Student: The target is a STAS domain-containing protein from Streptomyces, and the site is a helical surface with both charged and nonpolar side chains.

Here is the target: MSLPSYPLAGRRVIKVYDVIDIGTMARVESELFPLIRDCSARGVVIDLHAPLLTSTGIDLLLAARDLAVRHGLAWSVVARRPAPHRVTAITGTTYALGLCADLKDALRIATPPTGRC

The starting binder is a nanobody: DVQLVESGGGLVHPGGSLRLSCAASGRTFDIVAMGWFRQAPGKDREFVAAIILSNGKTYYADSVQGRFTISRDNDKNSVYLQMNSLKPEDTAVYYCAAKVWLSGVEEPEAYDYWGRGTQVTVSS

Co-folded model of the target and the binder:
């Protein structure tokens, strides 16, 4: 079963509710990577609803971003909860992930990901 | 399709060094990790090293940790295996492999593309 997704402003918004960890990573990637590879929109927005972001989650999202960029897609991540923002700030991965505070900021990204929000 | 071409194999004395190269071509867009496996006569193919292309994170078999180094080039289409302090036990055909899924980097069954292999012989 695929992750919930919908079109918005020329992007494919993909919603992730589960914490991405060692136990969920294989399932999440099996649903996420095909959505990126088969994406016909101009870009992808990951709408991260999960309350936590683990190191496994950061690794998966960075691989997903790299895949999206190689397919010519714009990329951003919206994190709805405070912990993902804190973890990416501490690990220095905010710009690498293209992390934004809200969907409006994410949709302003019209070119390949820059990490700026 | 993805084509993988290994080079750099050969004959070396114990304690010597070799550097293997693997060039990927074709539909490389989907590759997320690359690795090296080896197979000695009469043995199963075993994991040697892998690298995640997006972040450069590396994985090594215990038997080569500290002696071998996997690396990638800037365009992420080539990977290298620097093999130092070589032992007769390292004698094998070395295979480059590539995968489209992030999980399972040490599992040969998880790799989608394979090179033809290059012979490494460590002989006293």
């Amino acid at each position: 079963m695929s992750l919930p997704s919908y079109p918005l402003a020329g992007r494919r918004v993909i919603k992730v509710y589960d914490v991405i960890d060692i136990g969920t990573m294989a399932r999440v990637e099996s649903e996420l990577f095909p959505l990126i590879r088969d994406c016909s929109a101009r870009g992808v927005v990951i709408d991260l609803h999960a309350p936590l972001l683990t190191s496994t989650g950061i690794d998966l999202l960075l691989a997903a971003r790299d895949l999206a960029v190689r397919h010519g897609l714009a990329w951003s991540v919206v994190a709805r909860r405070p912990a993902p923002h804190r973890v990416t700030a501490i690990t220095g991965t905010t710009y690498a992930l293209g992390l934004c505070a809200d969907l409006k900021d994410a949709l302003r990204i019209a070119t390949p990901p820059t990490g700026r929000c | 399709d993805v084509q993988l071409v290994e080079s750099g194999g050969g004959l070396v004395h114990p304690g010597g060094s070799l550097r293997l190269s693997c060039a990927a071509s074709g539909r490389t867009f989907d590759i997320v990790a690359m690795g090296w496996f080896r197979q000695a006569p009469g043995k199963d193919r075993e994991f040697v090293a892998a690298i995640i292309l997006s972040n450069g994170k590396t994985y090594y078999a215990d038997s080569v940790q500290g002696r071998f180094t996997i690396s990638r080039d800037n365009d992420k289409n080539s990977v290298y295996l620097q093999m130092n302090s070589l032992k007769p036990e390292d004698t094998a055909v070395y295979y480059c492999a590539a995968k489209v899924w992030l999980s399972g980097v040490e599992e040969p069954e998880a790799y989608d593309y394979w090179g033809r292999g290059t012979q490494v012989t460590v002989s006293s």

How do they meet?

Tutor: All structures and changes in binding here come from computation, not measurement. Numbering runs sequentially along each chain, without an antibody scheme. Of the binder's loops, CDR1 meets target Arg37, Arg70 and His71, CDR2 meets Asp59, Ala63 and Asp66, and CDR3 covers Glu29 and nearby nonpolar residues. The best design so far serves as the parent sequence for each variant.

Student: What happens with aspartate 30 to phenylalanine in CDR1, together with leucine 102 to asparagine in CDR3?

Tutor: The pair is predicted to weaken binding greatly and is dropped. In the parent sequence, Asp30 forms a salt bridge with target Arg37, and Leu102 rests against target Met25, Leu60 and Ala63. The variant has no reliable pose. Losing either the charge or the nonpolar packing could be responsible.

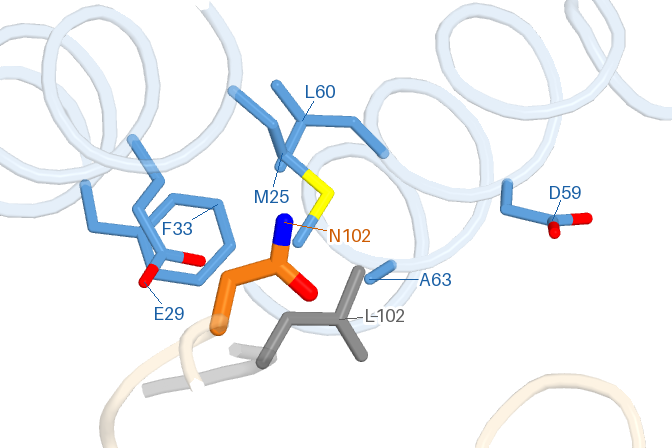
Leucine 102 to asparagine, overlaid on the parent's pose, with the old side chain gray, the new one orange, and target residues including Met25, Leu60 and Ala63 blue. Each close-up shows one of several predicted models, with close polar atoms joined by dashes; the text counts only contacts that most of the models share.

Student: And phenylalanine 29 to methionine, in CDR1?

Tutor: That is computed to be favorable, and it becomes the parent sequence. Phe29 lies against target His71 and makes a backbone hydrogen bond to target Arg70. Met29 keeps both and also packs against Arg70, perhaps because a flexible chain fits there more easily than a rigid ring.

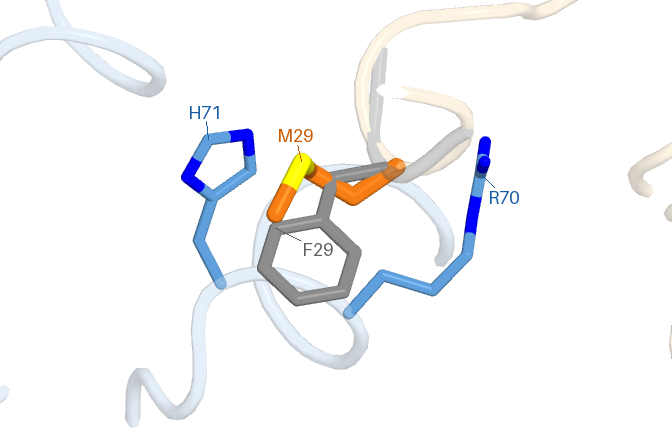
Phenylalanine 29 to methionine, beside target Arg70 and His71.

Student: What about serine 103 to aspartate, in CDR3?

Tutor: Binding is predicted to weaken sharply, so serine stays. Ser103 hydrogen-bonds to target Glu29 through both backbone and side chain, whereas the variant cannot be placed with confidence. Aspartate probably fails because it replaces a hydrogen-bond donor with a negative charge facing another.

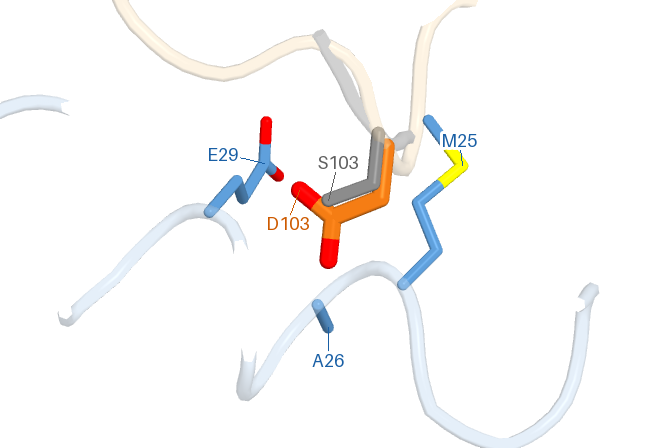
Serine 103 to aspartate, overlaid on the parent's pose near target Met25, Ala26 and Glu29.

Student: How about methionine 29 to isoleucine, with valine 100 to glutamate in CDR3?

Tutor: Together they are predicted to strengthen binding, and both enter the parent sequence. Ile29 keeps methionine's contacts with target Arg70 and His71, and Glu100 keeps valine's backbone hydrogen bond to target Arg37. Binder Thr28 loses its backbone bond to Arg70. An acid near Arg37 might help, but no new salt bridge appears, and neither mutation can be credited alone.

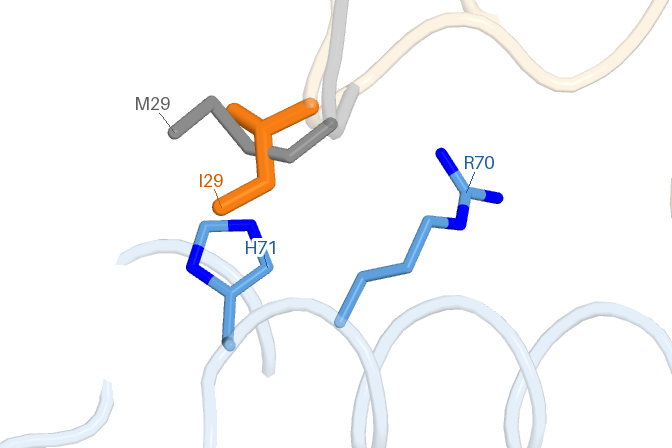
Methionine 29 to isoleucine, beside target Arg70 and His71.

Student: What does aspartate 30 to threonine do?

Tutor: It is computed to be strongly unfavorable and is discarded. Thr30 retains the backbone hydrogen bond to target Arg37 but loses the salt bridge and packing there, along with the hydrogen bond to target His71. Binder Leu102 gains contact with target Asp59, apparently too little to make up for the missing carboxylate.

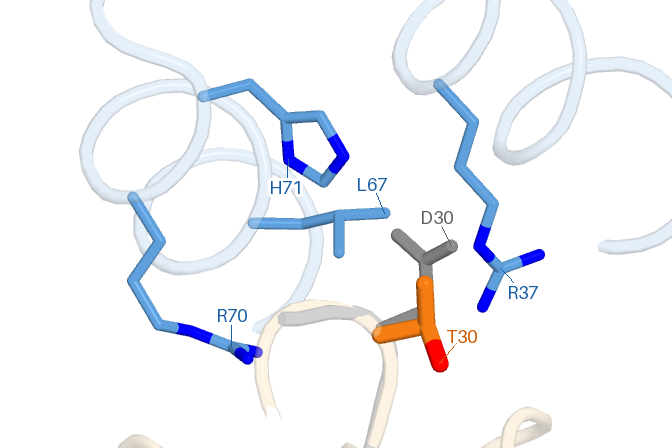
Aspartate 30 to threonine, with target Arg37, Leu67, Arg70 and His71.

Student: And threonine 28 to glutamine, in CDR1?

Tutor: Predicted binding is essentially unchanged, so threonine remains. Either residue only grazes target Arg70, which suggests that this side chain has little to do at the interface.

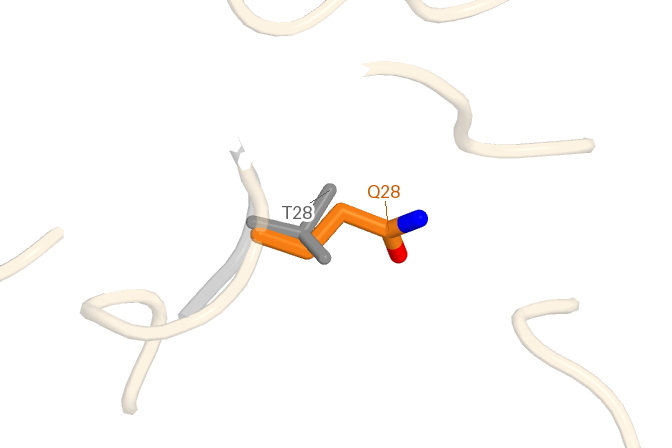
Threonine 28 to glutamine, with no target residue close enough to draw.

Student: What about isoleucine 29 to leucine?

Tutor: This mutation is predicted to weaken binding and is not kept. Leucine makes the same contacts with target Arg70 and His71, and binder Thr28 even regains its backbone bond to Arg70. The different branching may matter, but the contacts do not explain the result.

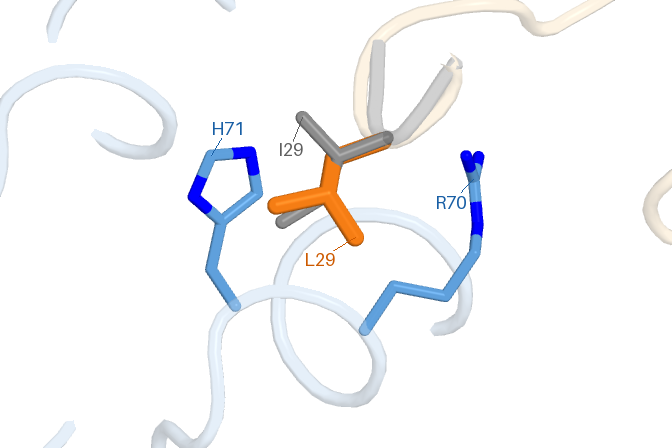
Isoleucine 29 to leucine, beside target Arg70 and His71.

Student: How does leucine 102 to arginine fare?

Tutor: It is computed to be highly unfavorable, and leucine stays. Where leucine nestles against target Met25, Leu60 and Ala63, the arginine variant yields no dependable arrangement. A long, charged side chain probably suits that nonpolar patch poorly, even with acidic residues nearby.

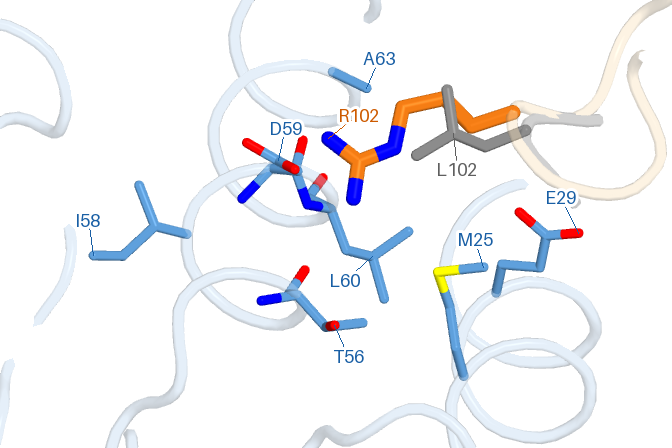
Leucine 102 to arginine, overlaid on the parent's pose near target Met25, Glu29, Asp59, Leu60 and Ala63.

Student: And leucine 102 to valine?

Tutor: Valine is predicted to weaken binding, so the parent sequence stands. It keeps the backbone bond to target Glu29 and the contact with Met25, but loses Leu60 and Ala63. Both it and binder Val32 now touch target Phe33. Valine is nonpolar but seems too short to reach across the patch.

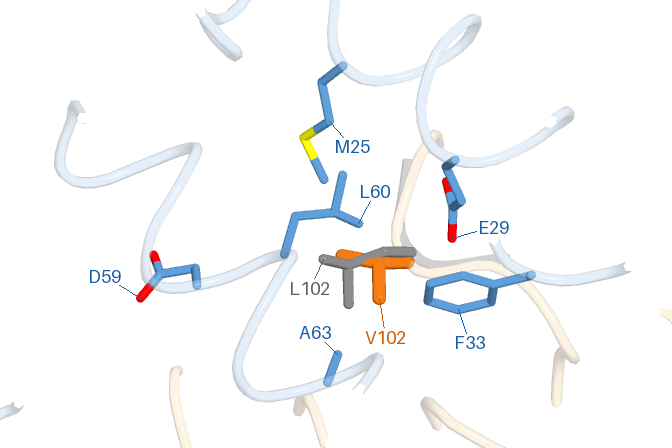
Leucine 102 to valine, with target Met25, Glu29, Phe33, Leu60 and Ala63.

Student: What about leucine 102 to histidine?

Tutor: That variant is computed to be very unfavorable and is set aside. His102 gives up leucine's partners and lies against target Tyr17, with a hydrogen bond between their backbones. Binder Asp30 also loses its backbone bond to target Arg37. The polar ring appears to fit the original patch badly enough to shift the binder.

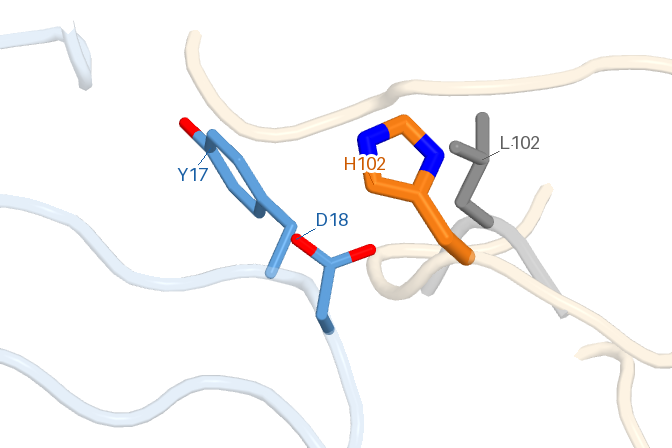
Leucine 102 to histidine, with the parent binder overlaid on the variant's pose near target Tyr17 and Asp18.

Student: What comes of alanine 110 to lysine, in CDR3?

Tutor: It is predicted to strengthen binding and joins the parent sequence. Neither residue makes a lasting contact with the target, so the contacts offer no explanation. An effect on loop shape or overall charge is possible, but that is conjecture.

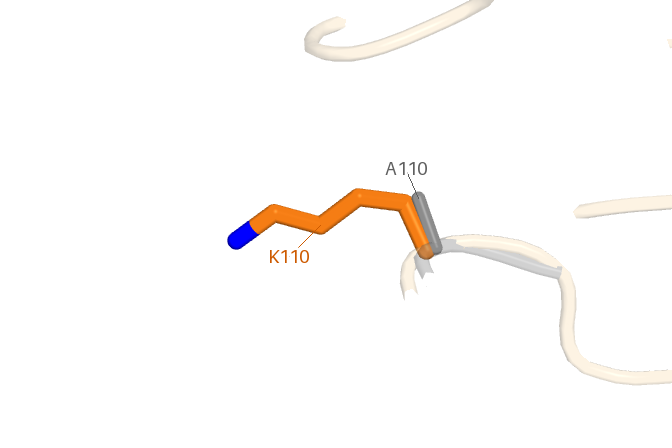
Alanine 110 to lysine, with no target residue near enough to show.

Student: And leucine 102 to serine?

Tutor: Serine is predicted to weaken binding greatly and is rejected. In the current parent sequence, Leu102 sits against target Asp59, Leu60 and Ala63. Serine keeps the backbone bond to target Glu29 and adds a side-chain bond to it, but that packing disappears, as does binder Ser103's contact with target Ala26. The added hydrogen bond seems a poor exchange for buried nonpolar surface.

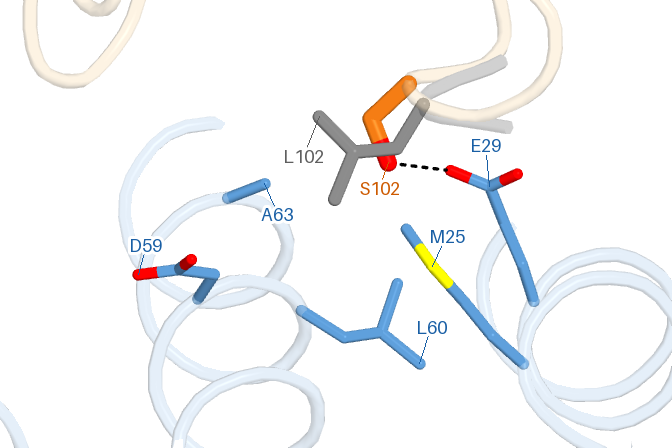
Leucine 102 to serine, with target Met25, Glu29, Asp59, Leu60 and Ala63.

Student: How about serine 54 to asparagine, in CDR2?

Tutor: The mutation is computed to be neutral, and serine is retained. Both residues lie against target Ala63 and Asp66, so the spot seems to accept either small polar side chain.

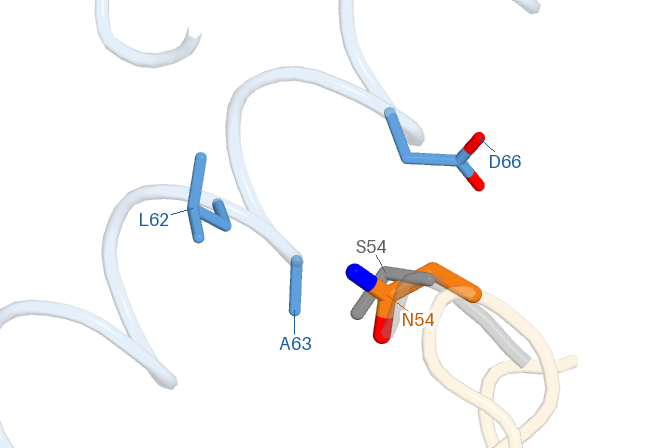
Serine 54 to asparagine, beside target Leu62, Ala63 and Asp66.

Student: What does isoleucine 29 to phenylalanine do?

Tutor: Restoring the starting residue is computed to be unfavorable, so isoleucine stays. Phenylalanine still touches target His71 and keeps the backbone bond to target Arg70, but no longer packs against Arg70. This agrees with the methionine result, although leucine shows that touching Arg70 is not the whole story.

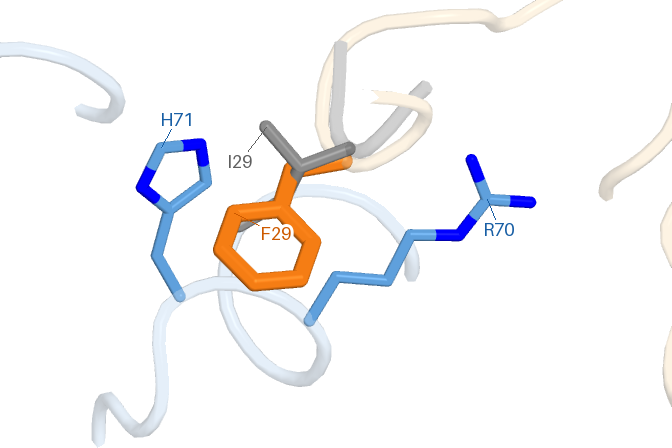
Isoleucine 29 to phenylalanine, beside target Arg70 and His71.

Student: And threonine 28 to isoleucine with isoleucine 31 to threonine, both in CDR1?

Tutor: Predicted binding stays about level, and neither is carried forward. Ile28 makes a backbone hydrogen bond to target Arg70, which Thr28 only brushes, and Thr31 preserves Ile31's backbone bond to the same arginine. Bonding through the backbone may explain why the pair is tolerated.

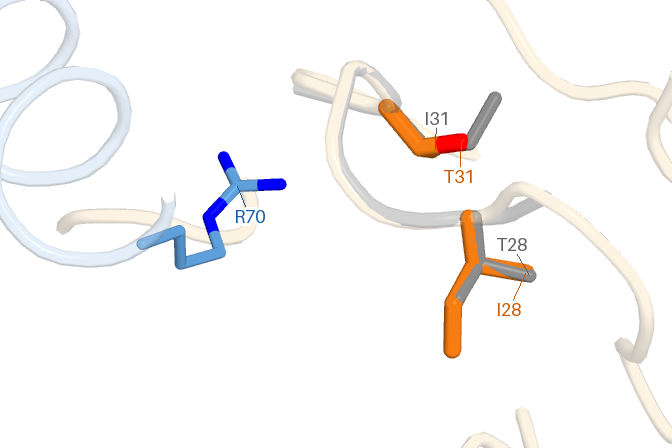
Threonine 28 to isoleucine and isoleucine 31 to threonine, with target Arg70.

Student: Which design comes out best overall?

Tutor: The one carrying phenylalanine 29 to isoleucine, valine 100 to glutamate and alanine 110 to lysine. Together these are predicted to strengthen binding greatly over the start, and the interface is modelled with confidence.

Its sequence is: DVQLVESGGGLVHPGGSLRLSCAASGRTIDIVAMGWFRQAPGKDREFVAAIILSNGKTYYADSVQGRFTISRDNDKNSVYLQMNSLKPEDTAVYYCAAKEWLSGVEEPEKYDYWGRGTQVTVSS

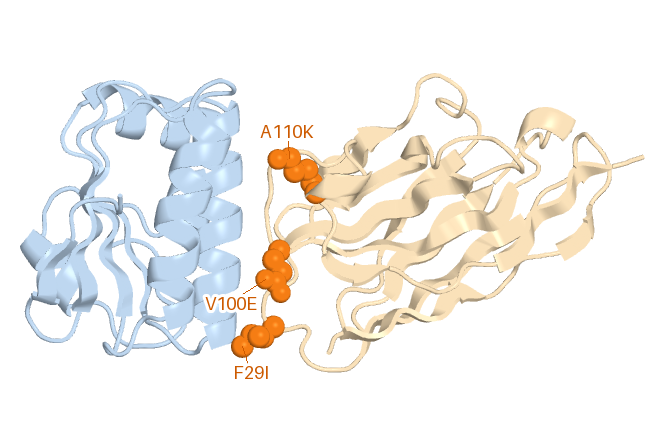
The whole final complex, with the target pale blue, the binder pale orange and the side chains that differ from the start as orange spheres.

Student: So what does this target want from a binder?

Tutor: In CDR3, the predictions favor leucine at 102, nonpolar and long enough to reach target Leu60 and Ala63, and a small hydrogen-bond donor, serine, at 103 facing target Glu29. In CDR1, they favor aspartate at 30 for target Arg37 and His71, and isoleucine at 29 against target Arg70 and His71. They also favor Lys110, for unclear reasons, while Glu100 is supported only alongside Ile29.

Binder Trp101 covers target Glu29, Ser30, Phe33 and Pro34, and binder Asn55 and Lys57 engage target Asp59, though no variant tests them. Binder positions 28, 31 and 54 tolerate the mutations tried. The predictions argue against a polar, charged or shorter residue at 102, an acid at 103, removing the acid at 30, and leucine or phenylalanine at 29.